# A nanobody against citrate lyase subunit gamma

The target was citrate lyase subunit gamma from an unclassified Oceanispirochaeta: MQRSSDLETSAGSTGKSDVLVTVQRIKGDLKIELKSTLKNLYSESQKLIIKDTVNKLKEDHLLISVEDNQALDFVLKARLKAAVSALQRTEESS

The starting nanobody, numbered sequentially along its chain, was: DVQLQASGGGSVQAGGSLRLSCVASQNIFSKFSMGWYRQVPGSQRERVALIASDDEYYAGSVEGRFTISRDNAKNSIYLQMNNLKPEDSAVYYCRAFAGGLYWGQGTQVTVSS

Here is the predicted structure of the unmutated complex.
Amino acid sequence: MQRSSDLETSAGSTGKSDVLVTVQRIKGDLKIELKSTLKNLYSESQKLIIKDTVNKLKEDHLLISVEDNQALDFVLKARLKAAVSALQRTEESS
Amino acid sequence: DVQLQASGGGSVQAGGSLRLSCVASQNIFSKFSMGWYRQVPGSQRERVALIASDDEYYAGSVEGRFTISRDNAKNSIYLQMNNLKPEDSAVYYCRAFAGGLYWGQGTQVTVSS
């Protein structure tokens, strides 16, 4: 089945204590772009959370753009799951 | 506040070429993913090209015909569009994936047969 949509989906916001997650299908391996107000301090931990969450959702070949404004880990996971699920629904209906 | 300005659209016959430009009001292109999207009235916007780090991605319908590029010194990204087809007619937008979901103003491309 071709997942041919070049659409993006997103969840969350750049507001305080939130995180904006944007997910796009790409032809290569998983790529993560992470920006955080606490850059360097938590970036490796957040990358591991993203990789683990994507793996549990049985997904690959995604560009995941994350703009974090001090979100807690469970918020990051929730936004990522929401964005990935929305992308899957969009691809299924196209 | 980041402002994006897309330009370079116009009318061209099928088989022709156009080069779109997108200029940012701030130096954001070296640190952020950027993309070109297009929209035909009544349809959702679709991604035609994306540059993330040094990797380029293209929609299948434009692969081999369109090339995205970046000039960090001029705060600009470009879309070289070759061998244009009538189905490429659309409003083209550039986009940054930083500072929220940010869209530039669109530029119209019209390809006549």
């Amino acid at each position: 089945m071709q997942r041919s949509s070049d659409l993006e989906t997103s969840a969350g916001s750049t507001g305080k204590s939130d995180v904006l997650v944007t997910v796009q299908r790409i032809k290569g391996d998983l790529k993560i772009e992470l920006k955080s107000t606490l850059k360097n301090l938590y970036s490796e931990s957040q990358k591991l959370i993203i990789k683990d969450t994507v793996n549990k959702l049985k997904e690959d070949h995604l560009l995941i753009s994350v703009e974090d404004n001090q979100a807690l880990d469970f918020v990051l996971k929730a936004r990522l799951k929401a964005a990935v699920s929305a992308l899957q629904r969009t691809e299924e209906s196209s | 506040d980041v402002q994006l300005q897309a330009s370079g659209g116009g009318s061209v016959q099928a088989g022709g070429s156009l080069r779109l430009s997108c200029v940012a009001s701030q130096n954001i292109f070296s640190k952020f993913s950027m993309g070109w999207y297009r929209q035909v009235p009544g349809s959702q916007r679709e991604r035609v090209a994306l540059i993330a780090s040094d990797d380029e991605y293209y929609a299948g319908s434009v692969e081999g015909r369109f090339t995205i590029s970046r000039d960090n010194a001029k705060n600009s990204i470009y879309l070289q569009m070759n061998n244009l087809k009538p189905e490429d007619s659309a409003v083209y937008y550039c986009r940054a994936f930083a500072g929220g979901l940010y869209w530039g103003q669109g530029t119209q491309v019209t390809v006549s047969s």

All structures and binding effects described here were predicted by computation, and none was measured in a laboratory.

## CDR1 and CDR2 at the target's strands and loop

The first trial, Asp55→Gly in CDR2, left the nanobody less likely to bind, by the model. Asp55 had rested against the target's Lys31 and formed a salt bridge with it. Glycine has no side chain for either role, which may explain why the variant could not be placed reliably.

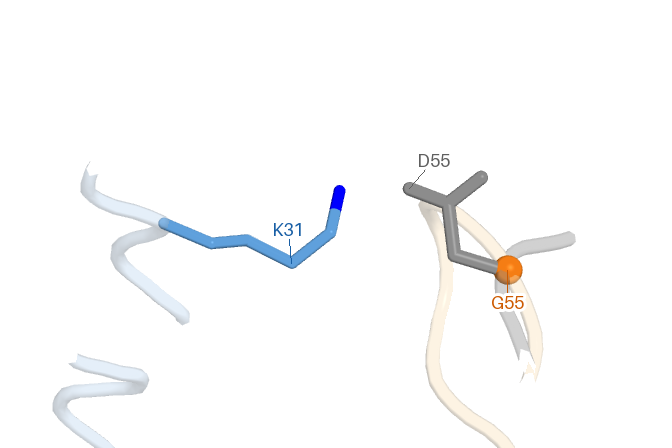
Asp55→Gly overlaid on the earlier pose near target Lys31, with the old side chain in gray, the new in orange and target residues in blue. In every panel, a dashed line is a polar contact in that particular model; the text follows the consensus of the predictions, so the two can differ.

The CDR1 pair Phe32→Thr and Ser33→Lys was inferior to the starting design by the score. Phe32 had lain against target Lys35, and the binder's Ser33 had hydrogen-bonded to the target's Glu33. Lysine might seem a natural partner for that glutamate, but no dependable binding mode emerged, and either substitution could have been responsible.

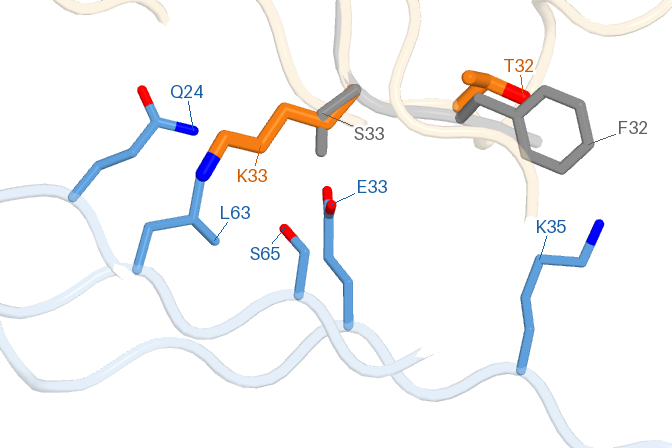
Phe32→Thr and Ser33→Lys overlaid on the earlier pose near target Glu33 and Lys35.

With Tyr57→Met in CDR2, the nanobody was more likely to bind, by the model, and this became the best design so far. Tyrosine had touched Ile26 in a target loop, whereas the flexible methionine reached both Ile26 and Lys27. The whole binder also shifted: Phe32 left target Lys35 and Phe97 left Thr22 and Gln24, both gaining contact with Glu33, while the binder's Glu46 came near the like-charged target Asp6. The benefit may have owed as much to this repositioning as to methionine's own contacts.

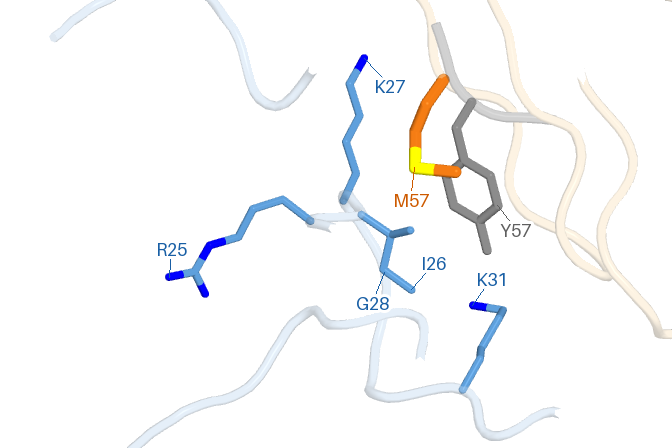
Tyr57→Met beside target Ile26 and Lys27.

Combining Ser33→Glu in CDR1 with Leu50→Phe in CDR2 proved far inferior by the score. Ser33 had made backbone and side-chain hydrogen bonds to target Glu33, and Leu50 had sat against target Leu63. The variant's placement was uncertain. Repulsion between glutamates and crowding by the new ring were both plausible causes, which this trial could not separate.

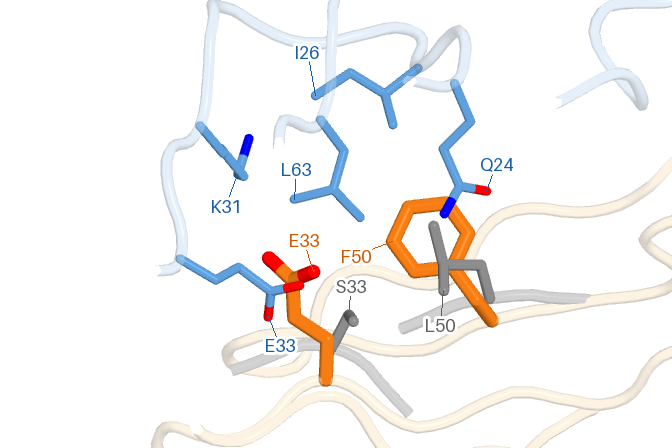
Ser33→Glu and Leu50→Phe overlaid on the earlier pose near target Glu33 and Leu63.

## CDR3 along the target's strands

Phe97→Trp in CDR3 was superior by the score and was carried forward. Phenylalanine had covered target Glu33, Leu34, Lys35 and Ser65, and the larger indole kept these contacts while extending to Glu67. A broad ring can lie across neighboring strands and the carbon portions of their polar side chains, which probably helped here. Elsewhere, the binder's Glu56 gained a backbone hydrogen bond to target Lys27. The binder also lost Phe32's contact with Glu33, Arg47's hydrogen bond to the Ser5 backbone and Glu63's salt bridge with Lys27.

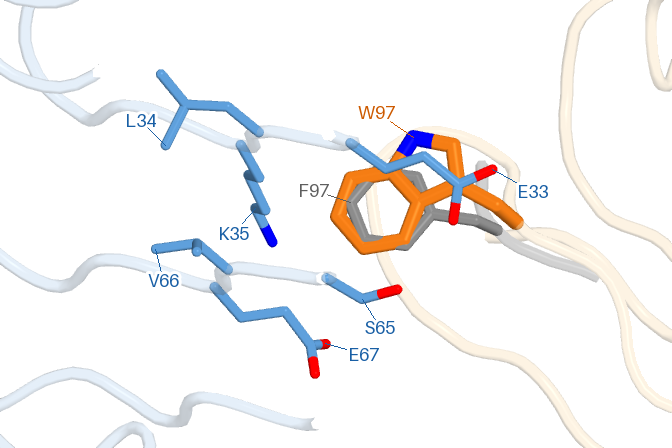
Phe97→Trp with target Glu33, Leu34, Lys35, Ser65 and Glu67.

Two residues along, Gly99→Arg made the design far less likely to bind, by the model. The glycine had only grazed target Lys35, and with arginine there was no clear binding mode. A long, positive side chain may have been crowded or repelled by the lysine, or the loop may have needed glycine's flexibility.

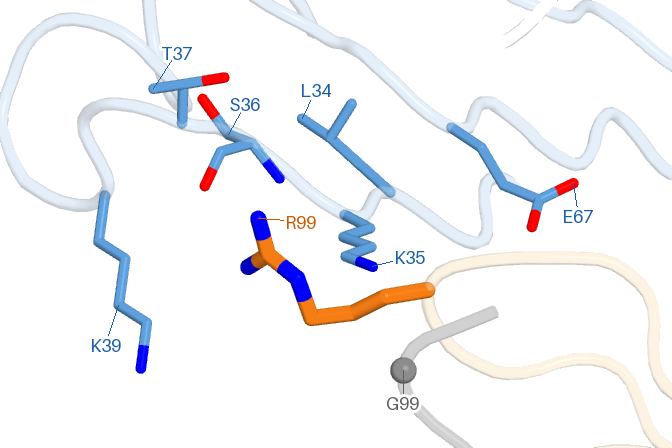
Gly99→Arg overlaid on the earlier pose near target Lys35, Lys39 and Glu67.

## The CDR2 flank

By the score, Tyr58→Arg in CDR2 was far inferior to the best design so far. Tyr58 had made only marginal contact with target Asp6, and the variant could not be positioned with confidence. The contacts did not explain so large a loss.

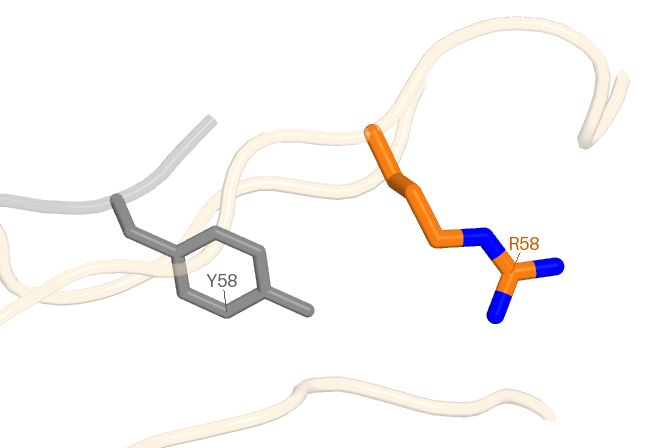
Tyr58→Arg overlaid on the earlier pose, with no target residue close enough to be drawn.

Ala52→Gln, also in CDR2, left the nanobody far less likely to bind, by the model. Alanine's methyl group had nestled against target Lys31. The variant found no reliable fit, suggesting that this spot lacked room for a longer, polar side chain.

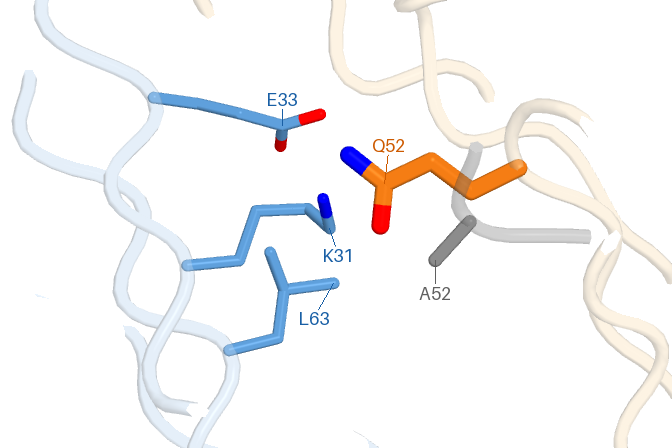
Ala52→Gln overlaid on the earlier pose near target Lys31, Glu33 and Leu63.

The next CDR2 trial, Ala59→Val, was far inferior by the score. Ala59 had merely brushed target Asp6, yet adding two methyl groups left the complex poorly defined. The branched side chain might have disturbed the local backbone, but the contacts offered no clear reason.

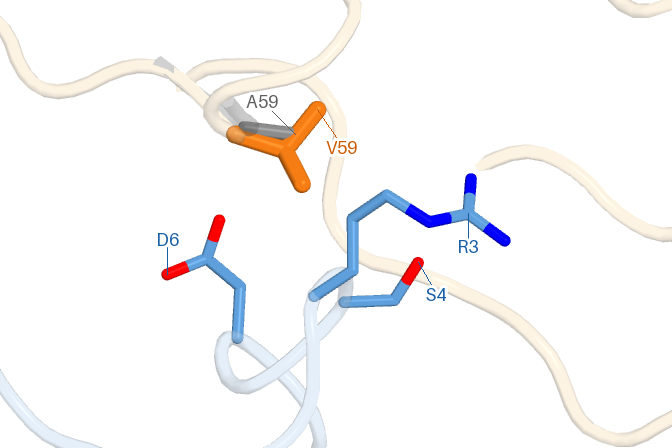
Ala59→Val overlaid on the earlier pose near target Arg3, Ser4 and Asp6.

## CDR3 and CDR1 on the strand surface

Leu101→Phe in CDR3 made binding more likely, by the model, and gave a new best design so far. Leucine had lain against target Thr22 and Ser65, with a backbone hydrogen bond to Glu67. Phenylalanine kept the packing but not that bond, and the binder's Glu56 also lost its bond to target Lys27. Since no new partner appeared, the contacts left the gain unexplained, although a flat ring may have covered these small residues better.

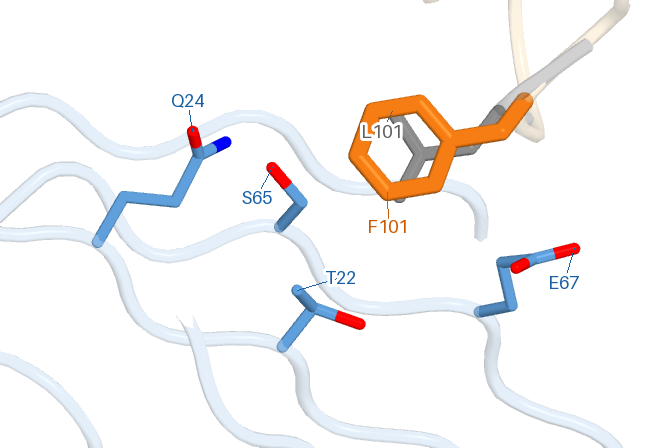
Leu101→Phe with target Thr22, Gln24, Ser65 and Glu67.

Trp97→Asn in CDR3 was far inferior by the score. Tryptophan had spanned target Glu33, Leu34, Lys35, Ser65 and Glu67, and without it the binder had no convincing placement. A small amide could offer hydrogen bonds to this largely polar patch, but apparently could not replace the ring's surface.

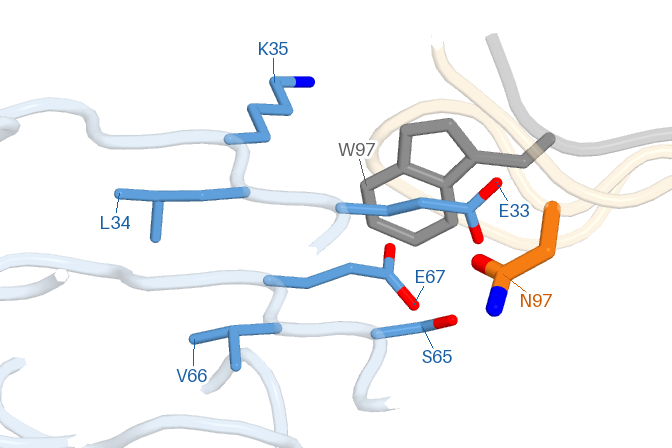
Trp97→Asn overlaid on the earlier pose near target Glu33, Lys35, Ser65 and Glu67.

With Ser33→Asp alone in CDR1, the design was far less likely to bind, by the model. Serine's hydroxyl could donate a hydrogen bond to target Glu33, whereas aspartate would set one carboxylate against another, and no trustworthy pose resulted. Together with the earlier paired trials of lysine and glutamate, this suggested that the position suited a small, neutral donor.

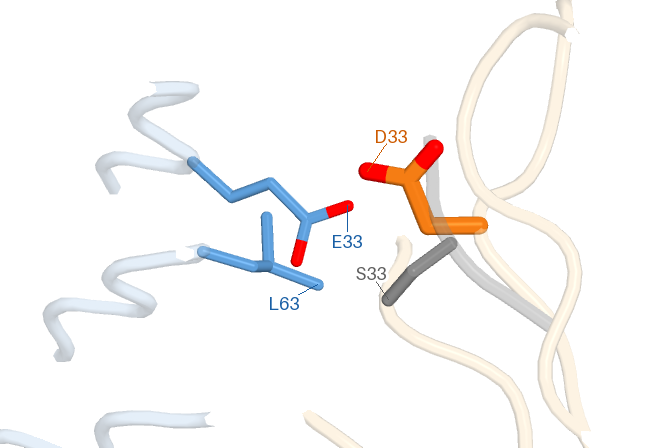
Ser33→Asp overlaid on the earlier pose near target Glu33 and Leu63.

## CDR2 beside Lys27 and Lys31

The CDR2 substitutions Ser53→Glu and Met57→Asp were together superior by the score, and both were kept. Glu53 leaned on target Lys31, as serine had. Asp57 gave up methionine's contact with Ile26 but stayed against Lys27 and hydrogen-bonded to its backbone. The binder's Ala52 and Asp55 settled against Lys31, with Asp55 losing a hydrogen bond to the Gly28 backbone, and framework Arg45 gained a backbone hydrogen bond to target Ser4. Added negative charge near lysines may have helped, but neither substitution could be credited alone.

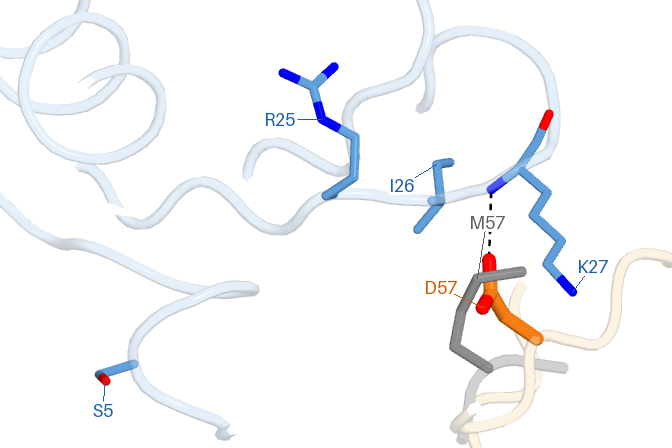
Met57→Asp beside target Arg25, Ile26 and Lys27.

After Asp57→Ser, the nanobody was about as likely to bind, by the model, and aspartate was retained. Serine preserved the hydrogen bond to the target's Lys27 backbone, though not the packing. The binder's Ala52 and Asp55 stopped packing against Lys31, and Asp55 instead touched Ile26 and Lys27 and bonded to the Gly28 backbone. A negative charge at position 57 therefore seemed dispensable.

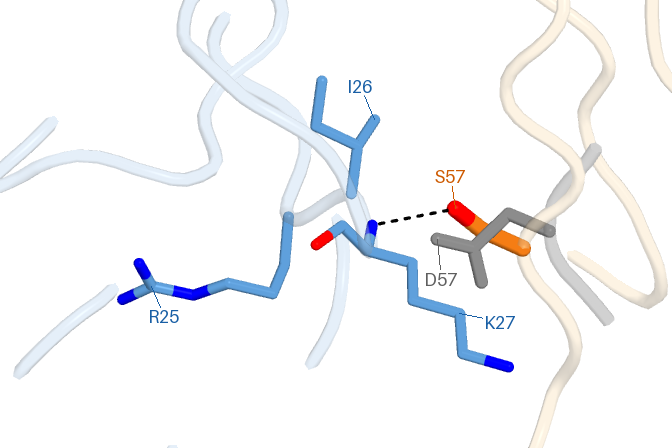
Asp57→Ser beside target Arg25, Ile26 and Lys27.

## Side-chain size in CDR3

Trp97→Leu was far inferior by the score. In the best design so far, the indole had covered target Glu33, Leu34, Lys35 and Ser65, while the leucine variant could not be docked with any certainty. Hydrophobicity alone seemed insufficient, and the four residues tried here pointed to a need for a broad aromatic face.

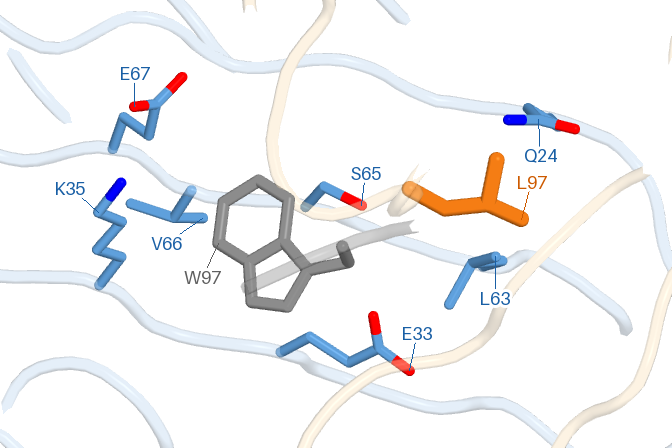
Trp97→Leu overlaid on the earlier pose near target Glu33, Lys35 and Ser65.

Gly100→Tyr made the nanobody far less likely to bind, by the model. Glycine had sat just within reach of target Glu67, but tyrosine found no lasting partner. The binder shifted, losing Arg45's bond to target Ser4 and Asp55's packing against Lys31. The bulky ring may have altered the loop or pushed the binder out of position.

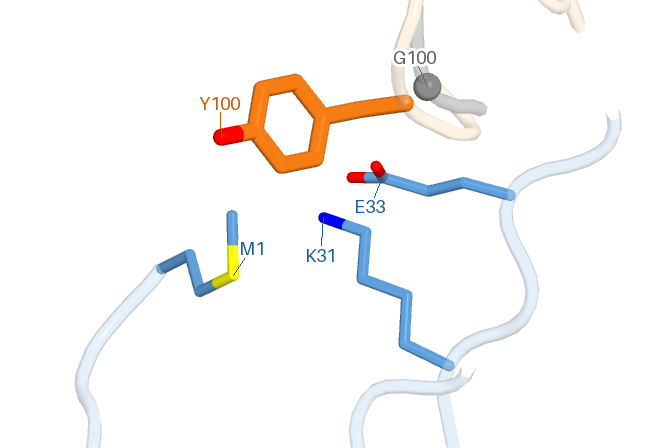
Gly100→Tyr with the old binder overlaid on the new pose, showing target Met1, Lys31 and Glu33.

By the score, Phe101→Ser was far inferior. The ring had rested on target Thr22 and Ser65, and the serine variant had no well-defined binding mode. As leucine had been workable and phenylalanine better, this position appeared to need nonpolar bulk.

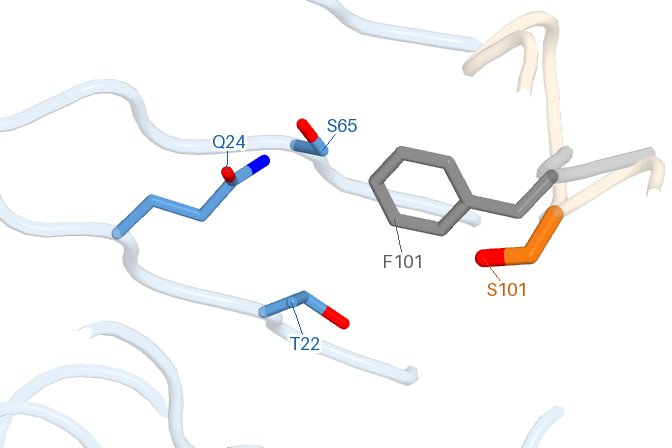
Phe101→Ser overlaid on the earlier pose near target Thr22, Gln24 and Ser65.

## What the target favored in a binder

The best design overall carried Ser53→Glu, Tyr57→Asp (by way of methionine), Phe97→Trp and Leu101→Phe. It had a confidently predicted interface and was far more likely to bind than the starting nanobody, by the model.

Its sequence was: DVQLQASGGGSVQAGGSLRLSCVASQNIFSKFSMGWYRQVPGSQRERVALIAEDDEDYAGSVEGRFTISRDNAKNSIYLQMNNLKPEDSAVYYCRAWAGGFYWGQGTQVTVSS

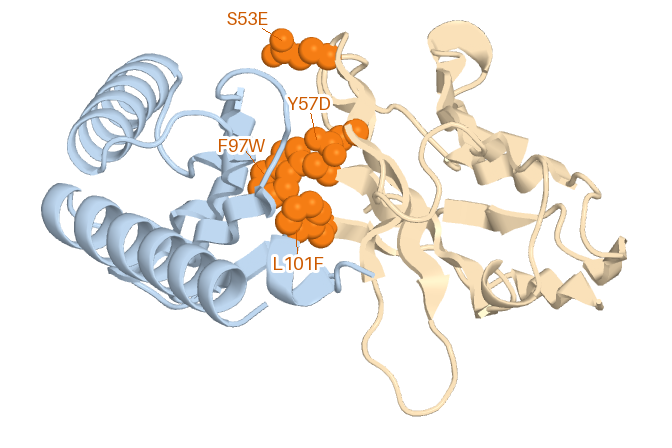
The final complex, with the target in pale blue, the binder in pale orange and side chains that differ from the start as orange spheres.

The predictions favored aromatic residues from CDR3 on the target's strands: Trp97 across Glu33, Leu34, Lys35 and Ser65, and Phe101 on Thr22 and Ser65. They also favored a small, neutral Ser33 bonding to target Glu33, and a compact Ala52 and acidic Asp55 against target Lys31. Glu53 lay there too, though its own contribution was not isolated. At position 57, either aspartate or serine served to bond to the target's Lys27 backbone.

Other binder residues completed the modelled interface without being tested individually. Tyr37 and Arg95 engaged target Glu8, Arg47 bonded to Gln24 and the Arg25 backbone, Leu50 met Leu63, and Glu63 paired with Lys27. Residues 44 to 46 lay along the target's N-terminal segment.

The predictions disfavored shrinking Trp97 or Phe101, removing the Asp55 side chain, and placing an acid opposite target Glu33. They also disfavored the larger residues tried at Ala52, Ala59, Gly99 and Gly100, and arginine in place of Tyr58, even though most of those positions had hardly touched the target.